# Side-chain changes in a minibinder against a T5 Orf172 domain protein

This site asked a binder to cover greasy side chains while accommodating acidic groups and exposed backbone close by, much of it on loops. The target was a bacteriophage T5 Orf172 DNA-binding domain-containing protein, and the binder a helical design of 64 residues. All structures and binding effects here were computed rather than measured, so read them as predictions.

Target sequence: MVGKITGNKNKVSCLCKVCGYKWRTTPQKLKEGSGCSKCAKKGFLSYERGKLYIMVDDLEVPTLMKVGVSVKENERRNRILSSAHKAGVTIPDLHIVKTLEGPTQNIYELEGAIHKTLNNYKINFPVKFDGSCEFFYYRPEVFNMVEDKYKEIIKAA

Starting binder: MKREELRLYHSYARRLLKLAEKYPDNRQEVVFFIFFMYELVKKYPKSDLPEKEFEKFKKKIESQ

Here is the predicted structure of the unmutated complex.
Amino acid sequence: MVGKITGNKNKVSCLCKVCGYKWRTTPQKLKEGSGCSKCAKKGFLSYERGKLYIMVDDLEVPTLMKVGVSVKENERRNRILSSAHKAGVTIPDLHIVKTLEGPTQNIYELEGAIHKTLNNYKINFPVKFDGSCEFFYYRPEVFNMVEDKYKEIIKAA
Amino acid sequence: MKREELRLYHSYARRLLKLAEKYPDNRQEVVFFIFFMYELVKKYPKSDLPEKEFEKFKKKIESQ
Repeated sequence: MVGKITGNKNKVSCLCKVCGYKWRTTPQKLKEGSGCSKCAKKGFLSYERGKLYIMVDDLEVPTLMKVGVSVKENERRNRILSSAHKAGVTIPDLHIVKTLEGPTQNIYELEGAIHKTLNNYKINFPVKFDGSCEFFYYRPEVFNMVEDKYKEIIKAA
Repeated sequence: MKREELRLYHSYARRLLKLAEKYPDNRQEVVFFIFFMYELVKKYPKSDLPEKEFEKFKKKIESQ
């Protein structure tokens, strides 16, 4: 089953090191960071280092924020905006206002802790788009929370 | 968007954020209206349409 690497369109066989799921995809999709669809959020963990980012919709009068993880946060920002607009959610803009770089395991744990703290401020969009579940009403204390929580994570490691 | 148009939008956004604080059950609806106001100011910066829509929405929220 898993022996065939070549496809008619240069697809390769992939094996998830985390869950053992097998799939075929193009080298282009692998370079774009497409990982195991069964554990897609763990595709980030396949990189050694990555970033937590905070985005806001407006620099002067922020109304929403997104907290997430990426190795290429500017590409992530563009995909989120494009996906939202295609879904009919006209977020005016997204500005990256903070990044924190580190080992992906630490950054992944940090994201989870921040999302848990912000659960009561989650925005429920009427339609799904890329990243739609990870938007929150703007809370300026998040910027300090990120720094404090990261220090806790590093200290415990 | 030009600087003066952005100032106009920010004026509406600040007032709408205060409205959302006063009417927390409507917070999500107000946030989506802020995005609508961005498009109105962008498209009709010299018109009274943004102000008319703002007042109409404000009355709707305050009457609930």

At the start, the binder's first helix lay against target Asp58, Glu60, Val61 and Thr63. Its second helix reached target Thr63, Leu64, Ile91, Pro92, Tyr137 and the loop from Asn124 to Pro126. Each candidate was made from, and compared with, the working design, meaning the best binder up to that point.

## Ala13 to Leu

Changing Ala13 to Leu in the first helix sharply decreased predicted affinity. The alanine methyl had rested against target Val61, whereas the leucine candidate could not be placed reliably on the target. A larger side chain probably lacked room there.

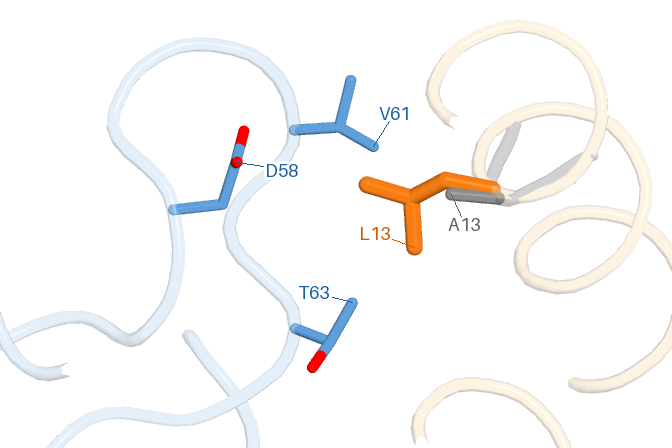
Ala13 to Leu overlaid on the earlier pose, with the old side chain gray, the new one orange, and target Asp58, Val61 and Thr63 blue. Each close-up shows one of several predicted models, with close polar atoms joined by dashes; the discussion ignores those that don't recur across predictions.

## Phe32 to Trp

Phe32 to Trp, in the second helix, left predicted affinity about the same. The larger ring still covered target Phe125 and Pro126 and also reached Ile123. Losses elsewhere, including the hydrogen bond from binder His10 to target Glu60, may have offset that gain. Phenylalanine stayed.

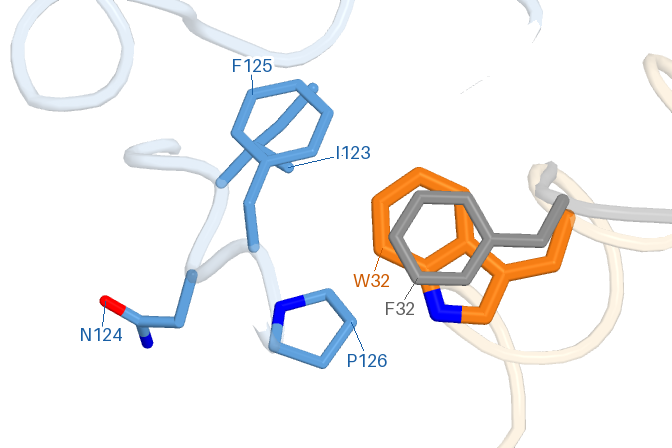
Phe32 to Trp beside target Ile123, Asn124, Phe125 and Pro126.

## Leu17 to Glu

The predicted effect of Leu17 to Glu was strongly negative. Leucine had leaned from the first helix onto target Thr63, and no dependable binding arrangement emerged with glutamate. Partly burying a negative charge near an acidic loop was a plausible cost.

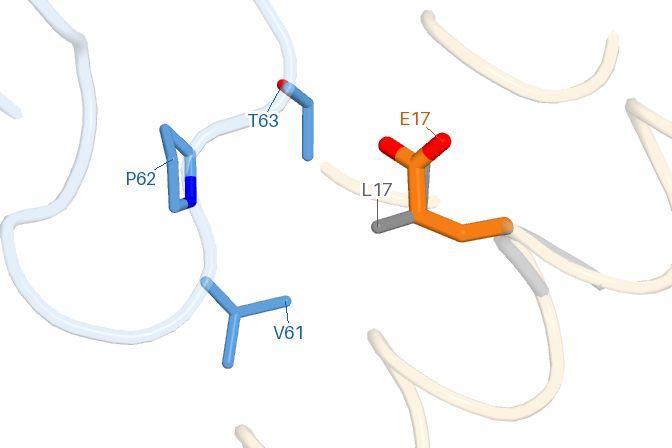
Leu17 to Glu overlaid on the earlier pose, near target Val61, Pro62 and Thr63.

## Arg27 to Leu, Gln28 to Met and Tyr38 to Trp

Together, Arg27 to Leu, Gln28 to Met and Tyr38 to Trp were expected to hurt binding badly. Along the second helix, arginine had touched target Tyr137, glutamine had hydrogen-bonded to the backbone of target Asn124, and tyrosine had met target Pro92. The new complex was too uncertain to interpret, and the loss could not be assigned to one change.

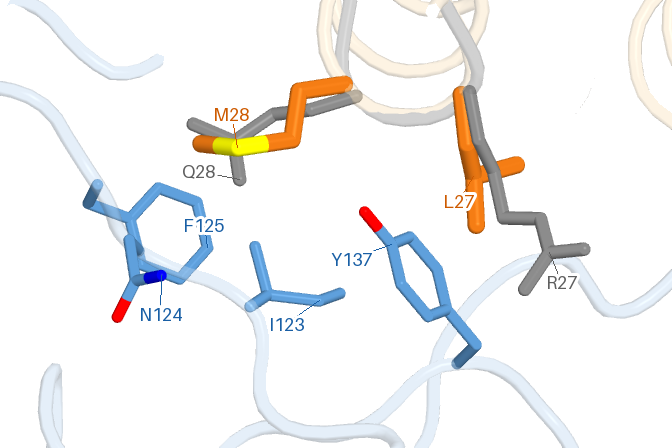
Gln28 to Met and Arg27 to Leu overlaid on the earlier pose, with target Ile123, Asn124, Phe125 and Tyr137.

## Arg27 to Val

With Arg27 to Val alone, predicted affinity decreased steeply, and the binder had no reliable placement. Short, branched valine may have been unable to reach target Tyr137 as arginine did, and it is also less suited to a helix. The starting binder remained the working design.

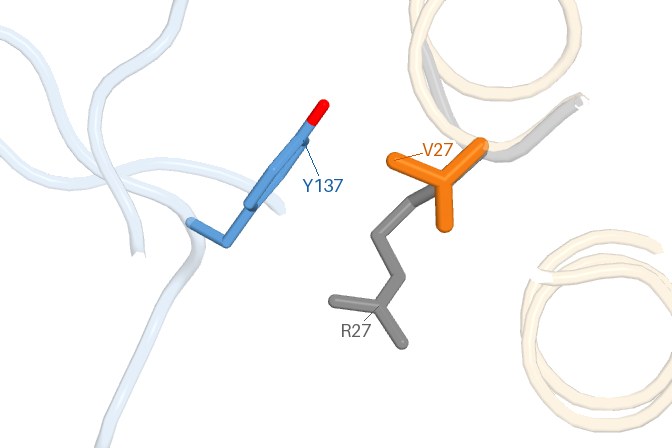
Arg27 to Val overlaid on the earlier pose, beside target Tyr137.

## His10 to Ile

His10 to Ile, in the first helix, had a large negative predicted effect. Histidine had hydrogen-bonded to target Asp58 and Glu60 while touching Val61. Isoleucine offers carboxylates no hydrogen bond, which may explain why no convincing complex was found.

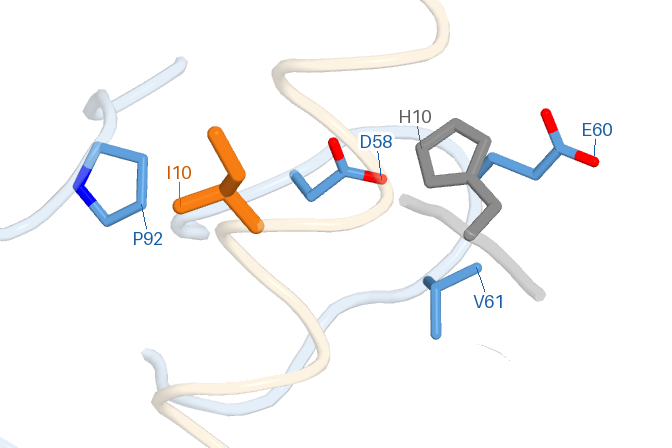
His10 to Ile overlaid on the earlier pose, with target Asp58, Glu60, Val61 and Pro92.

## His10 to Arg

His10 to Arg greatly increased predicted affinity. Histidine's hydrogen bonds to target Asp58 and Glu60 became salt bridges, and contact with target Val61 persisted. In this design, a positive group on a long stem apparently suited both the acids and their nonpolar neighbour. This candidate became the working design.

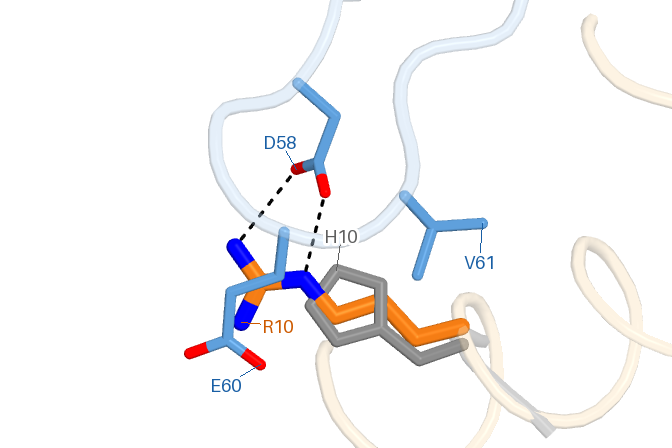
His10 to Arg beside target Asp58, Glu60 and Val61.

## Arg10 to Val, Arg14 to Lys and Phe35 to Leu

Combining Arg10 to Val, Arg14 to Lys and Phe35 to Leu was expected to hurt severely. Both arginines had formed salt bridges with the target's acidic loop, while phenylalanine had sat among target Leu64, Thr90, Ile91 and Pro92. No trustworthy arrangement replaced these contacts. Losing the polar group at position 10 was a likely contributor, given the isoleucine result, but the changes were not separated.

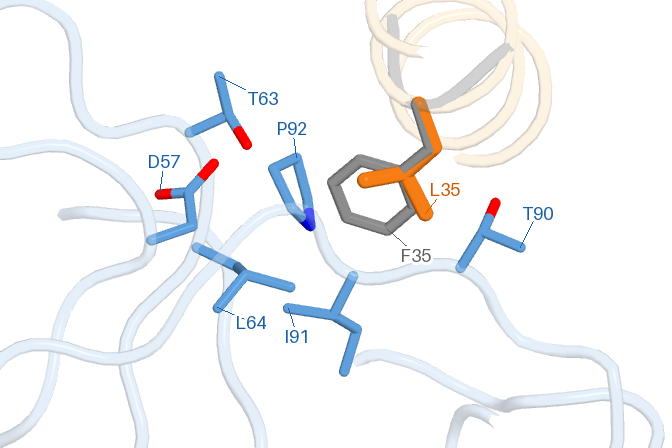
Phe35 to Leu overlaid on the earlier pose, near target Leu64, Thr90, Ile91 and Pro92.

## Gln28 to Asn

For Gln28 to Asn, the predicted effect was positive. The shorter amide kept the hydrogen bond to the backbone of target Asn124 and now rested on target Ile123. Binder Leu17 and Ala20 also gained contact with target Tyr137, and binder Glu21 hydrogen-bonded to it. Shortening the side chain may have let the helices settle closer. Asn28 was carried forward.

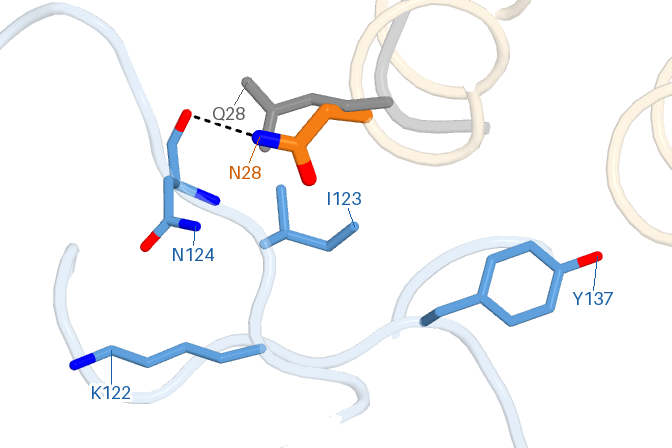
Gln28 to Asn with target Lys122, Ile123, Asn124 and Tyr137.

## Phe35 to Met

Phe35 to Met was expected to make little difference. Methionine kept contact with target Leu64 and Thr90 but exchanged Ile91 and Pro92 for Phe125. Binder Val31 also reached target Leu64, and binder Glu39 reached target Thr90. The patch seemed to accept a flexible nonpolar chain as readily as a ring, and the change was not adopted.

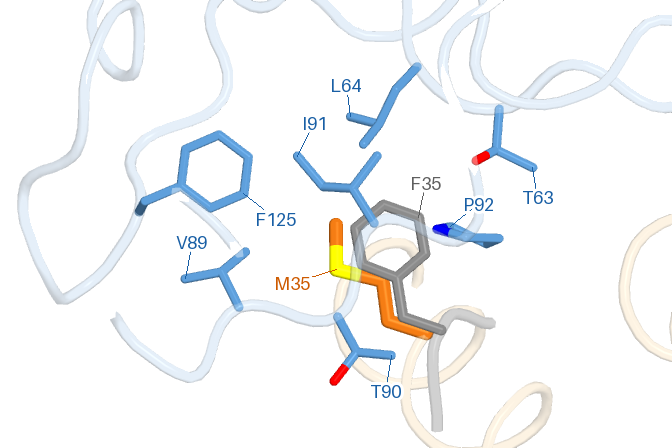
Phe35 to Met among target Leu64, Thr90, Ile91, Pro92 and Phe125.

## Glu5 to Asp, Phe32 to Leu and Phe35 to Leu

When Glu5 to Asp, Phe32 to Leu and Phe35 to Leu came together, predicted affinity increased. Position 5 had no lasting target contact in either form. Binder Leu32 still met target Phe125 and Pro126, and binder Leu35 still met target Leu64 and Ile91, though each covered less than phenylalanine had.

Meanwhile, binder Val31 gained contact with target Thr63 and Leu64, and binder Asn28 with target Asn124. Smaller side chains may have seated the second helix more snugly, but no single change could be credited. All three entered the working design.

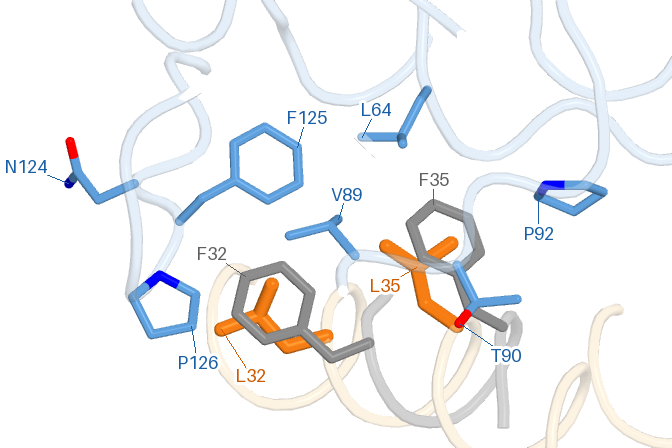
Phe35 to Leu and Phe32 to Leu with target Leu64, Thr90, Pro92, Phe125 and Pro126.

## Ala13 to Glu, Ile34 to Thr and Tyr38 to Met

The candidate with Ala13 to Glu, Ile34 to Thr and Tyr38 to Met showed a large decrease in predicted affinity. Previously, alanine had grazed target Val61, isoleucine had covered target Thr63, and tyrosine had lain over target Thr90 and Pro92. The new binder's position was uncertain. Crowding, charge repulsion or lost nonpolar contact could each have contributed.

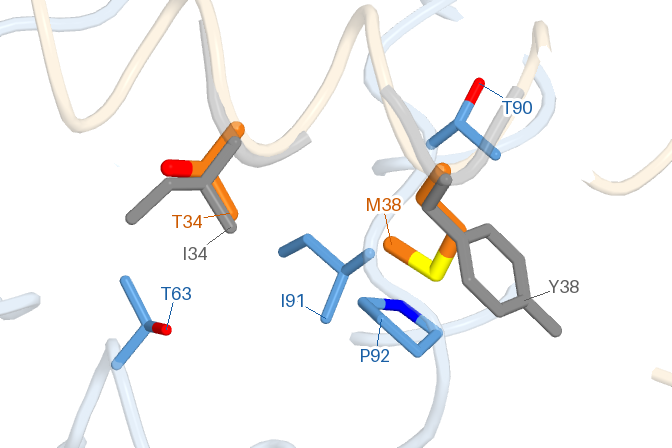
Tyr38 to Met and Ile34 to Thr overlaid on the earlier pose, with target Thr63, Thr90, Ile91 and Pro92.

## Arg10 to His

Returning Arg10 to His had a roughly neutral predicted effect. The salt bridges gave way to a hydrogen bond with target Asp58, with the ring touching target Asp58, Glu60 and Val61. Some second-helix contacts with target Thr63 and Thr90 also disappeared. The contacts did not explain why arginine's earlier advantage had faded, though the intervening changes may have made it less important. Arg10 stayed.

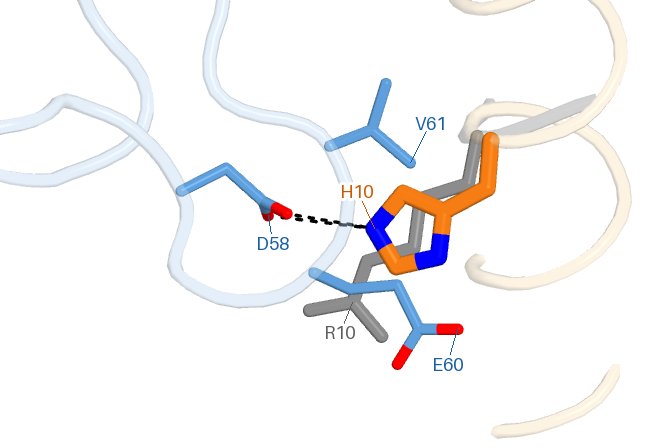
Arg10 to His beside target Asp58, Glu60 and Val61.

## Tyr9 to Leu

Tyr9 to Leu, in the first helix, was expected to hurt binding. Tyrosine had only brushed target Asp57, Thr63 and Pro92. Leucine made no consistent contact, and binder Val31 lost touch with target Thr63. The ring may have helped position its neighbours, although such light contacts left the cause unclear.

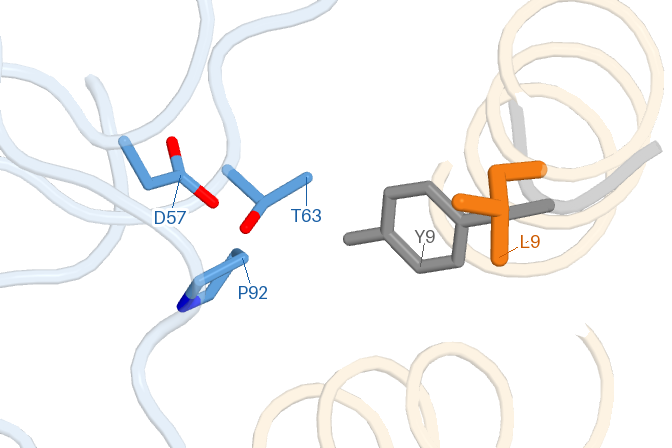
Tyr9 to Leu near target Asp57, Thr63 and Pro92.

## Glu39 to Gly

After Glu39 to Gly in the second helix, predicted affinity was essentially unchanged. Glutamate's hydrogen bond to target Thr90 vanished, but the backbone of binder Leu35 bonded to that threonine instead, perhaps compensating. The working design kept Glu39.

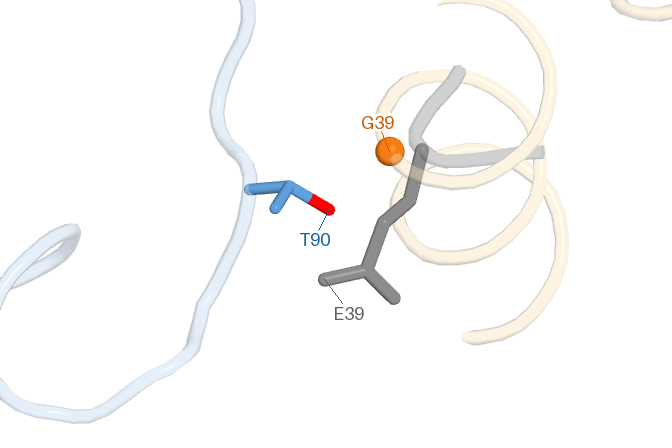
Glu39 to Gly beside target Thr90.

## Leu32 to Asn

Leu32 to Asn was expected neither to help nor to hurt appreciably. Nonpolar contact with target Phe125 and Pro126 was traded for a hydrogen bond to the backbone of target Asn124, while binder Leu35 picked up target Phe125. This loop apparently accepted either kind of partner. Leucine was retained.

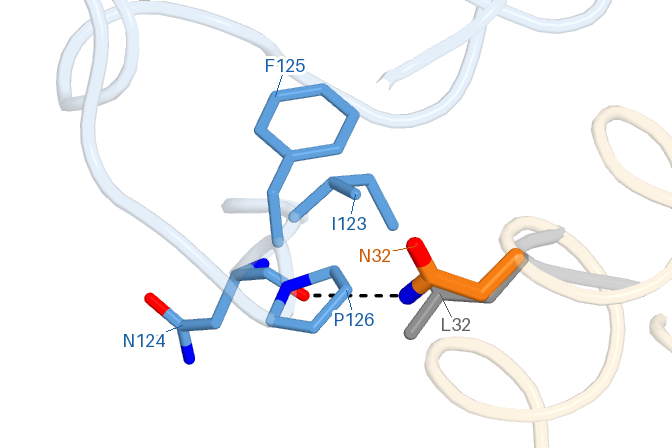
Leu32 to Asn beside target Ile123, Asn124, Phe125 and Pro126.

## Ala13 to Phe

The predicted effect of Ala13 to Phe was strongly negative. Where alanine had skimmed target Val61, the binder now shifted and set the ring against target Leu64, Ile91 and Pro92. Binder Tyr9 gained a hydrogen bond to the backbone of target Thr90, but binder Arg10 lost its salt bridges to target Asp58 and Glu60. As with leucine, the bulk seemed incompatible with the original fit, and alanine stayed.

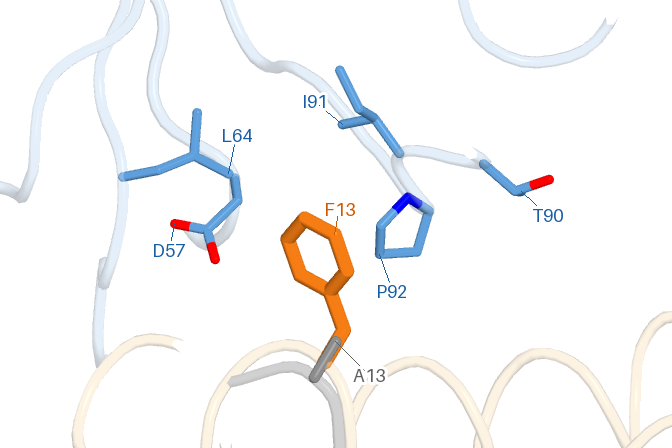
Ala13 to Phe with the old binder overlaid on the new pose, near target Asp57, Leu64, Thr90, Ile91 and Pro92.

## The final design and what the predictions favored

The best design carried Glu5 to Asp, His10 to Arg, Gln28 to Asn, Phe32 to Leu and Phe35 to Leu. Its predicted binding was far better than the starting binder's, and its interface was modelled with confidence.

Final binder: MKREDLRLYRSYARRLLKLAEKYPDNRNEVVLFILFMYELVKKYPKSDLPEKEFEKFKKKIESQ

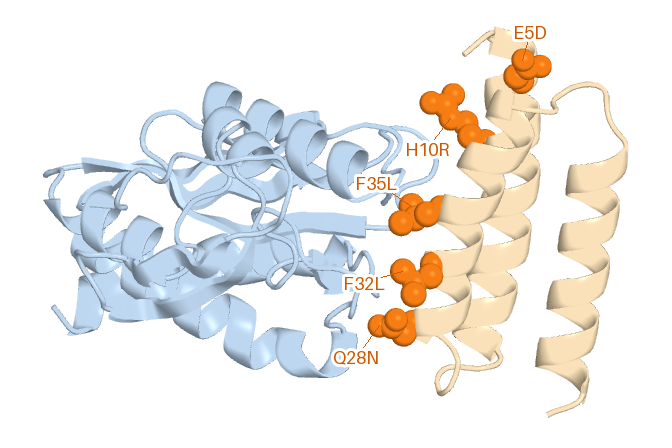
The whole final complex, with the target pale blue, the binder pale orange, and side chains that differ from the start as orange spheres.

On the first helix, the predictions favored a hydrogen-bond donor at position 10, facing target Asp58 and Glu60. Arginine was much better there initially, although histidine matched it later. Binder Arg14 also paired with target Glu60, but was never changed alone. Small Ala13, nonpolar Leu17 and aromatic Tyr9 were preferred over every replacement tried.

On the second helix, they favored long Arg27 against target Tyr137 and the short amide of Asn28 at the backbone of target Asn124. Binder Val31, Ile34, Leu35 and Tyr38 covered the largely nonpolar surface around target Thr63, Leu64, Ile91 and Pro92. Position 35 accepted phenylalanine, methionine or leucine, while positions 32 and 39 tolerated quite different chemistries.

The changes to avoid, according to the predictions, were bulk at position 13, a negative charge at 17, a purely nonpolar side chain at 10, and a short branched one at 27.